# Substitutions in a minibinder against a polyhydroxyalkanoic acid system protein

The target is the polyhydroxyalkanoic acid system protein of Sandaracinomonas limnophila.

Target sequence: MEMKAKEVINYIGELRKKVIEKYSDSEYLIEIEWNGAIQAHSIKFGMDYSTQELEMILPIVWERGAEKAGQKLQILLEQYQKQNGYLKG

Starting binder sequence: MSAEEVQELVMEEMKEERREQRAFLKKVLKEDPDKKLEDEVFDRIDEFQERFHEKMTAAILELAEE

Co-folded model of the target and the binder:
Amino acid sequence: MEMKAKEVINYIGELRKKVIEKYSDSEYLIEIEWNGAIQAHSIKFGMDYSTQELEMILPIVWERGAEKAGQKLQILLEQYQKQNGYLKG
Amino acid sequence: MSAEEVQELVMEEMKEERREQRAFLKKVLKEDPDKKLEDEVFDRIDEFQERFHEKMTAAILELAEE
């Protein structure tokens, strides 16, 4: 368990350095690039929003984008498990 | 590495991620005092991050077991 956990943690650390999902919301014209830690790496606004608009819109777009990035990360982790299981086995 | 050690590492990463995300959003908004978001918005964002980190911890432990 010690070696496998360390390997998984190192892999996730490498994913943090990469954009794993680019989410573009056509309803609100906001584009967010997500890394492997589900952090917003870049945000582009298609229009100039007021603070009141951002308070309403940003949580919505954030939730949508984070969900998509989370789905992508799950796929990447499943692929990692299959690759390492075959290589060790 | 034990399950407790994995959870501690993920929790430390989560603390840094919250600080980084808040600084990032302030930069994107150009630190305009008139565009200061309500704390509730940041709380909602933090909630999504916490749920993600719980899933990440579980996934790491699952991958470490066979």
């Amino acid at each position: 368990m010690e070696m496998k956990a360390k390997e998984v943690i190192n892999y996730i650390g490498e994913l943090r350095k990469k954009v794993i999902e680019k989410y573009s919301d056509s309803e609100y014209l906001i584009e967010i690039e997500w890394n492997g830690a589900i952090q917003a790496h870049s945000i582009k606004f298609g229009m100039d929003y007021s603070t009141q608009e951002l308070e309403m819109i940003l949580p919505i777009v954030w939730e949508r984008g984070a969900e998509k990035a989370g789905q992508k990360l799950q796929i990447l982790l499943e692929q990692y498990q299959k690759q390492n299981g075959y290589l060790k086995g | 590495m034990s399950a407790e050690e994995v959870q501690e590492l993920v929790m430390e990463e989560m603390k840094e991620e919250r600080r980084e995300q808040r600084a990032f959003l302030k930069k994107v908004l150009k630190e305009d005092p008139d565009k200061k978001l309500e704390d509730e918005v940041f709380d909602r964002i933090d909630e999504f991050q916490e749920r993600f980190h719980e899933k990440m911890t579980a996934a790491i432990l699952e991958l470490a077991e066979e």

All structures here are computer models, and every effect on binding is predicted from them rather than measured.

## Step 1: E17K, V41N and A64V

The combination of E17K, V41N and A64V is disfavored by the calculation. In the starting binder, Glu17 forms a salt bridge with target Arg16, Val41 rests on target Glu55 and Pro59, and Ala64 meets target Lys4 and Ala5. The variant cannot be placed reliably, so repulsion between the new lysine and the arginine is only one possible cause. The starting sequence remains the working design.

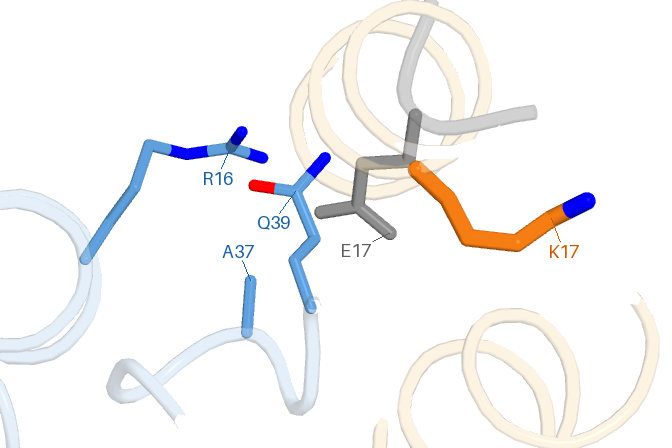
E17K overlaid on the earlier pose, with the old side chain gray, the new one orange, and target Arg16, Ala37 and Gln39 blue. Dashes in these pictures mark polar contacts in a single prediction; a bond that most other predictions lack is treated as absent in the text.

## Step 2: E38M

The predicted effect of E38M is neutral. Binder Glu38 makes a backbone hydrogen bond to target Glu55 but brings two negative charges together, whereas methionine makes no lasting contact. Relief of repulsion may offset the lost interactions, and the substitution is not kept.

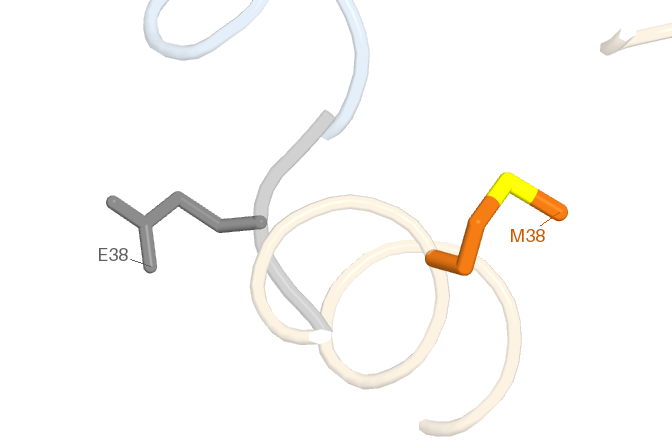
E38M, with the old binder overlaid on the new pose and no target residue near enough to draw.

## Step 3: F52Q

The calculation strongly favors F52Q. Binder Phe52 lies against target Ile38 and Leu73, while glutamine only grazes target Ile38 and Ala66. Elsewhere, binder Val10, Glu13 and Leu25 gain packing on target Val8, Ile9 and Leu58 respectively, although some polar contacts disappear. Removing the bulky ring may let the helices settle better, even at the cost of local hydrophobic contact. Gln52 enters the working design.

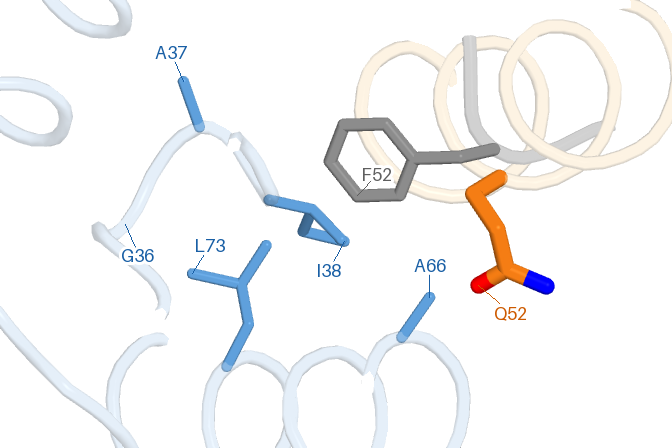
F52Q beside target Ile38, Ala66 and Leu73.

## Step 4: P33L, I45L and Q49M

Together, P33L, I45L and Q49M have a large negative predicted effect. Binder Pro33 has no stable partner, Ile45 sits on target Leu58 and Trp62, and Gln49 hydrogen-bonds to target Trp62 and the Ile38 backbone. Methionine cannot reproduce those bonds, but without a dependable model of the variant, the cause stays open. None is retained.

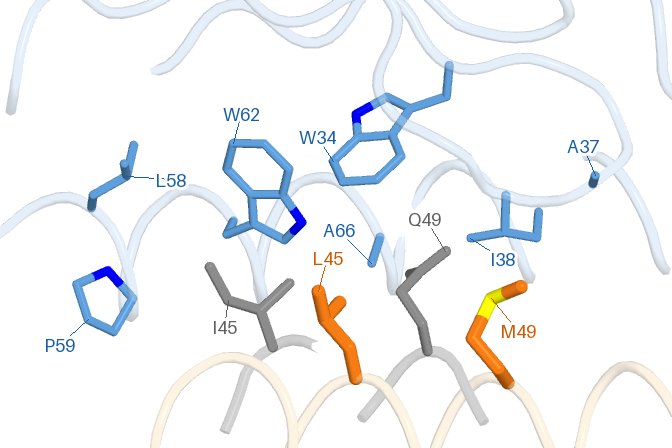
Q49M and I45L among target Ile38, Leu58, Pro59 and Trp62.

## Step 5: E13D, L37A and R44L

E13D, L37A and R44L are strongly disfavored as a group. In the working design, Glu13 touches target Ile9, loop residue Leu37 covers target Thr51 and Glu55, and Arg44 lies on target Pro59 while pairing with Glu63. Shortening two side chains and removing a positive charge plausibly weakens these contacts, although no trustworthy pose emerges. The group is dropped.

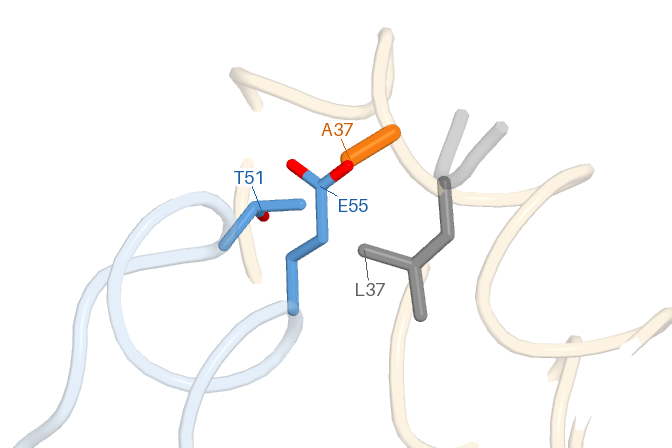
L37A near target Thr51 and Glu55.

## Step 6: F24N, K36M and E66R

The predicted effect of F24N, K36M and E66R is strongly negative. Binder Phe24 spans target Ala40, His41, Ser42 and Ile43, whereas binder Lys36 and Glu66 make only glancing contacts. Loss of the broad aromatic face against the target strand is the likeliest explanation, but the variant's placement is uncertain. The working design stands.

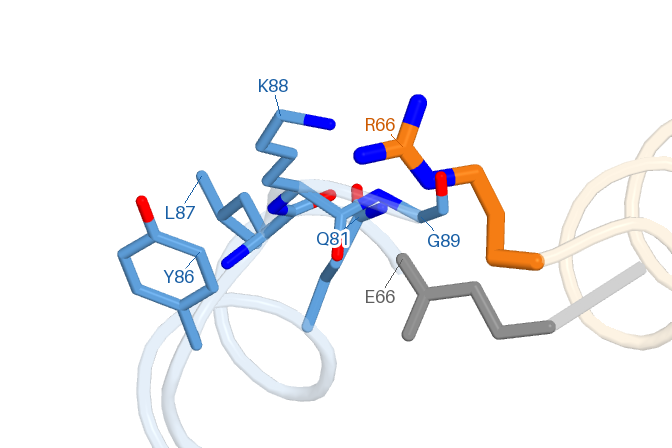
E66R overlaid on the earlier pose, near target Gln81, Tyr86 and Lys88.

## Step 7: L25I, L37R and V41E

The calculation strongly disfavors L25I, L37R and V41E. Binder Ile25 keeps target Trp62 but loses Leu58. Binder Arg37 trades leucine's packing for a salt bridge with target Glu55, while Glu41 puts a negative charge beside that same glutamate, where valine had packed. The pose shifts, suggesting that the new ion pair cannot make up for repulsion and lost packing. All three are discarded.

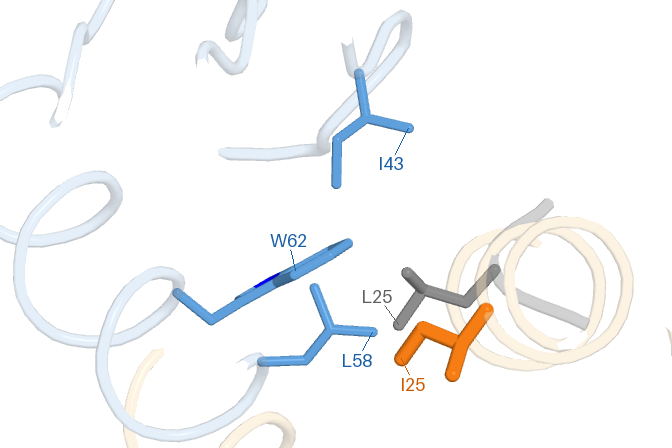
L25I beside target Ile43, Leu58 and Trp62.

## Step 8: F48K, I60V and E66N

F48K, I60V and E66N give a large negative predicted effect. Binder Lys48 gains a salt bridge with target Glu63 but lacks phenylalanine's contact with Ala66. Binder Ile60 reaches target Val8, Tyr11, Ile12 and Leu77, while the shorter valine keeps only Val8 and Ile12. The binder's terminal Asn66 finds no partner. Thinner hydrophobic packing may explain the result, and the set is left behind.

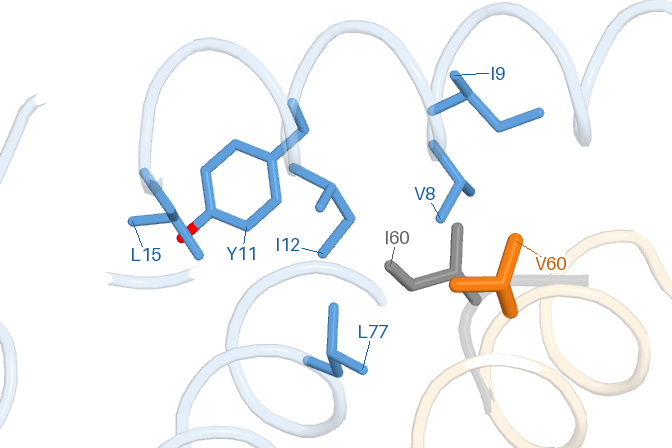
I60V among target Val8, Tyr11, Ile12 and Leu77.

## Step 9: F24W, Q49M and A64V

F24W, Q49M and A64V are jointly favored by the calculation. Binder Trp24 lays a larger ring on the same target stretch, Ala40 to Ile43. Binder Met49 exchanges glutamine's hydrogen bonds for packing among target Trp34, Ile38, Trp62 and Ala66, and binder Val64, like alanine, makes only light contact. Added nonpolar surface probably helps, although no single substitution can be credited. All three join the working design.

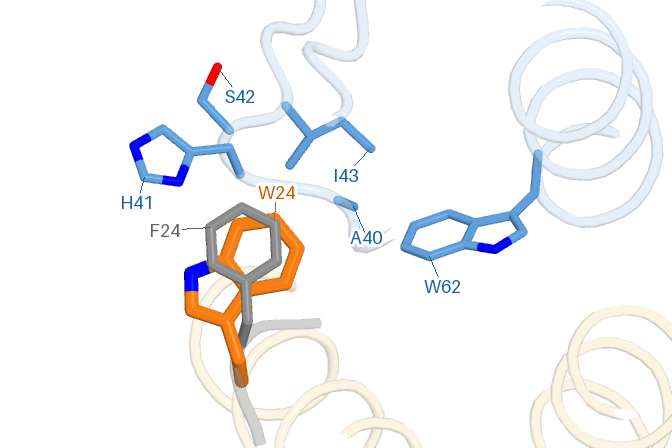
F24W against target Ala40, His41, Ser42 and Ile43.

## Step 10: M1R, W24Y and E66T

For M1R, W24Y and E66T, the prediction is strongly negative. Binder Met1 rests on target Glu2, and binder Glu66 merely brushes target Lys4. Tyrosine at binder position 24 offers the strand a smaller ring and a polar hydroxyl, which may fit poorly. With no reliable pose, however, the terminal substitutions cannot be cleared. Nothing is carried forward.

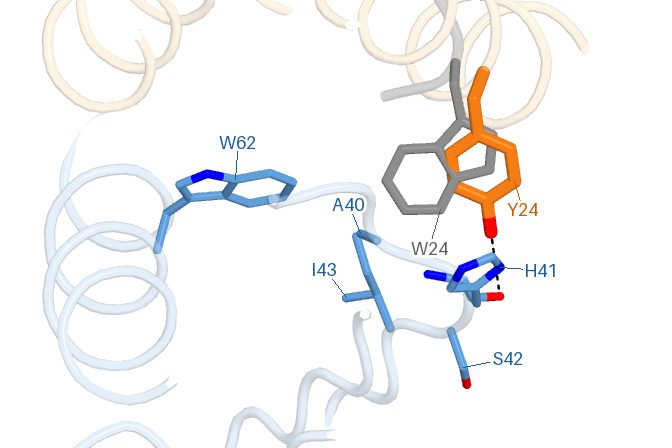
W24Y beside target Ala40 to Ile43 and Trp62.

## Step 11: E13Q, R44H and H53I

The set E13Q, R44H and H53I is strongly disfavored. Binder position 13, previously unengaged, gains a hydrogen bond to target Arg16. However, binder His44 touches target Glu63 without arginine's salt bridge, and binder Ile53 cannot make histidine's hydrogen bond to the target Ala37 backbone. The binder moves on the target, so these polar links may help fix its position. The working design is unchanged.

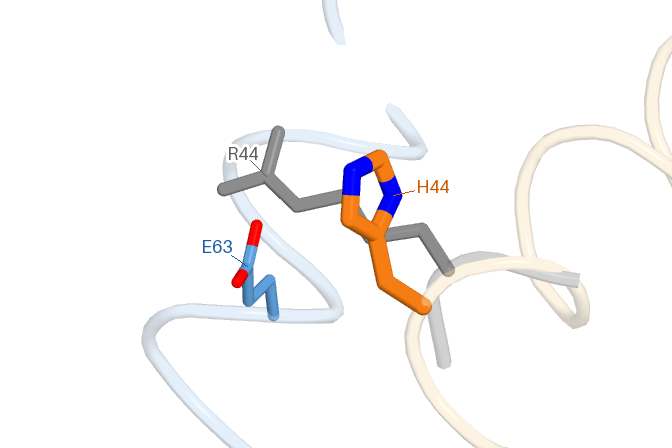
R44H near target Glu63, with the old binder overlaid on the new pose.

## Step 12: E20K, D32Y and P33L

The predicted effect of E20K, D32Y and P33L is positive. None of the replaced residues has a persistent target contact. Now Tyr32, ending the binder's first helix, meets target Phe45, and the adjacent Leu33 covers target Thr51 and Leu54. Binder Lys20 remains unengaged. Extending the interface onto this largely nonpolar patch seems to outweigh losses elsewhere, including the salt bridge from binder Glu17 to target Arg16. All three are adopted.

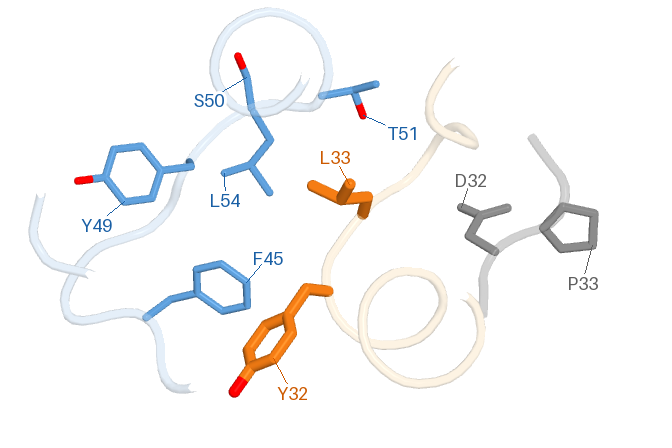
P33L and D32Y near target Phe45, Thr51 and Leu54, with the old binder overlaid on the new pose.

## Step 13: L29M, K36R and A59M

L29M, K36R and A59M leave the prediction essentially unchanged. Binder Met29 adds target Ile43 and Leu58 to leucine's contact with Phe45. Binder Met59 reaches target Leu73, Gln74 and Leu77, where alanine only skims the last, and binder position 36 stays marginal. Binder Lys35 loses its hold on target Thr51, so gains and losses may cancel. The substitutions are not kept.

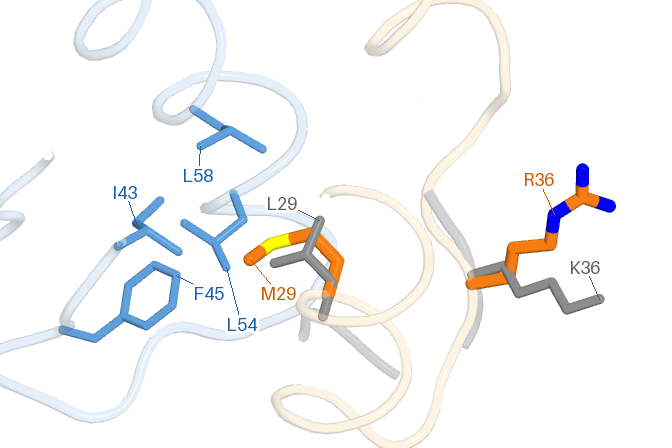
L29M and K36R with target Ile43, Phe45, Leu54 and Leu58.

## Step 14: L37F, I60K and E62I

The calculation strongly disfavors L37F, I60K and E62I. Binder Phe37 adds contacts with target Leu54 and Leu58, and binder position 62 stays out of contact. Binder Lys60, however, gives up nearly all of isoleucine's packing on target Val8, Tyr11, Ile12 and Leu77. A charge probably suits this hydrophobic patch badly, echoing the packing loss in step 8. The working design stays as it is.

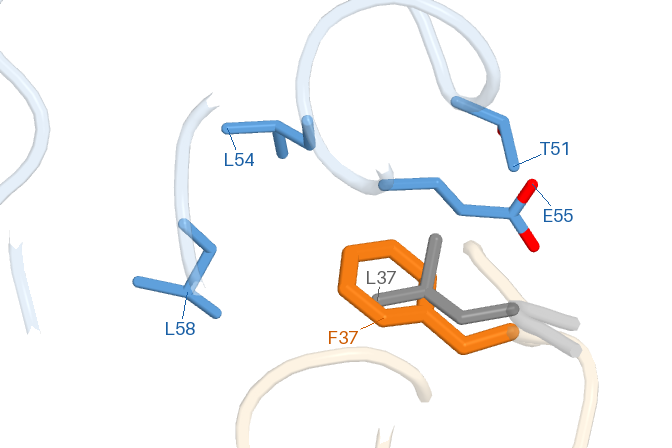
L37F among target Thr51, Leu54, Glu55 and Leu58.

## Step 15: Q21T, I45L and L63I

Q21T, I45L and L63I have a positive predicted effect. Binder Thr21 stays against target Ala40 and Trp62, though without glutamine's hydrogen bond. Binder Leu45 adds target Pro59 and a backbone hydrogen bond to Trp62, while binder Ile63 adds target Val8 to Leu77, Tyr80 and Gln81. The salt bridge from binder Glu17 to target Arg16 also returns. Two of these substitutions change branching without changing size, so a better shape match may contribute. All three are carried forward.

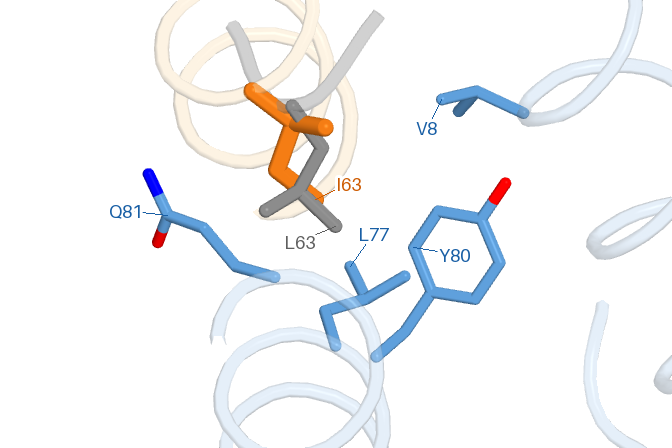
L63I among target Val8, Leu77, Tyr80 and Gln81.

## Step 16: E17A

The calculation is indifferent to E17A. Binder Ala17 touches target Gln39 but loses glutamate's hydrogen bond to it and the salt bridge with target Arg16. Binder Glu13 pairs with that arginine instead, which may compensate. The working design keeps Glu17.

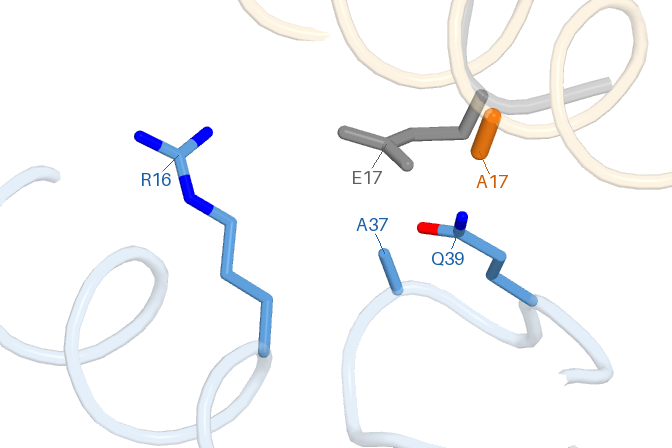
E17A near target Arg16, Ala37 and Gln39.

## Step 17: L37S, Q52L and E66W

L37S, Q52L and E66W produce a large negative predicted effect. Binder Ser37 hydrogen-bonds to target Glu55 but no longer covers Thr51. Binder Gln52 by now packs against target Ile38, Ala66 and Glu67, of which leucine keeps only Ala66. Binder Trp66 loses even glutamate's light contacts. Reduced packing at binder positions 37 and 52 is a plausible cause, and the set is dropped.

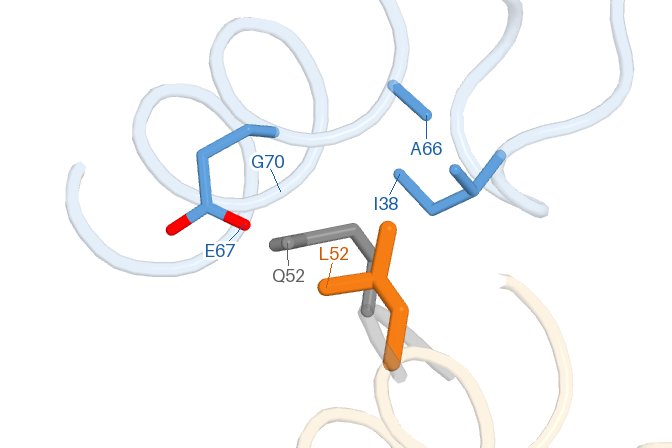
Q52L beside target Ile38, Ala66 and Glu67.

## The resulting design

The best design overall is the working design from step 15, which the calculation strongly favors over the start. It carries E20K, Q21T, F24W, D32Y, P33L, I45L, Q49M, F52Q, L63I and A64V.

Final sequence: MSAEEVQELVMEEMKEERRKTRAWLKKVLKEYLDKKLEDEVFDRLDEFMERQHEKMTAAILEIVEE

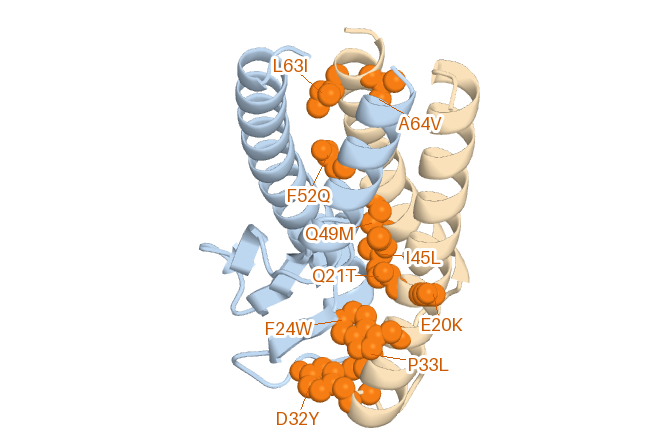
The final complex, with the target pale blue, the binder pale orange and the substituted side chains as orange spheres.

## What the target wants from a binder

The predictions favor broad, well-fitted nonpolar contact. On the binder's first helix and loop, this means a large aromatic at 24 against target Ala40 to Ile43, an aromatic at 32 against target Phe45, and leucines at 33 and 37 around target Thr51. On the second helix, it means hydrophobic side chains at 41, 45, 48 and 49 around target Pro59 and Trp62, and at 56, 60 and 63 against the patch formed by target Val8, Ile12, Leu73 and Leu77.

Binder position 52 provides the only gain traced to a single substitution, with glutamine strongly favored over phenylalanine. Histidine at binder position 53 appears useful for hydrogen bonding to the target backbone, whereas the binder's glutamates at 17 and 38 can each be replaced with little predicted change.

Disfavored variants include those with a small polar residue at binder position 24, an acid at 41 beside target Glu55, or a shorter or charged residue at 60. These lessons come from grouped substitutions and depend on context: P33L, I45L and Q49M are strongly disfavored together in step 4, yet all three belong to the design the predictions favor most.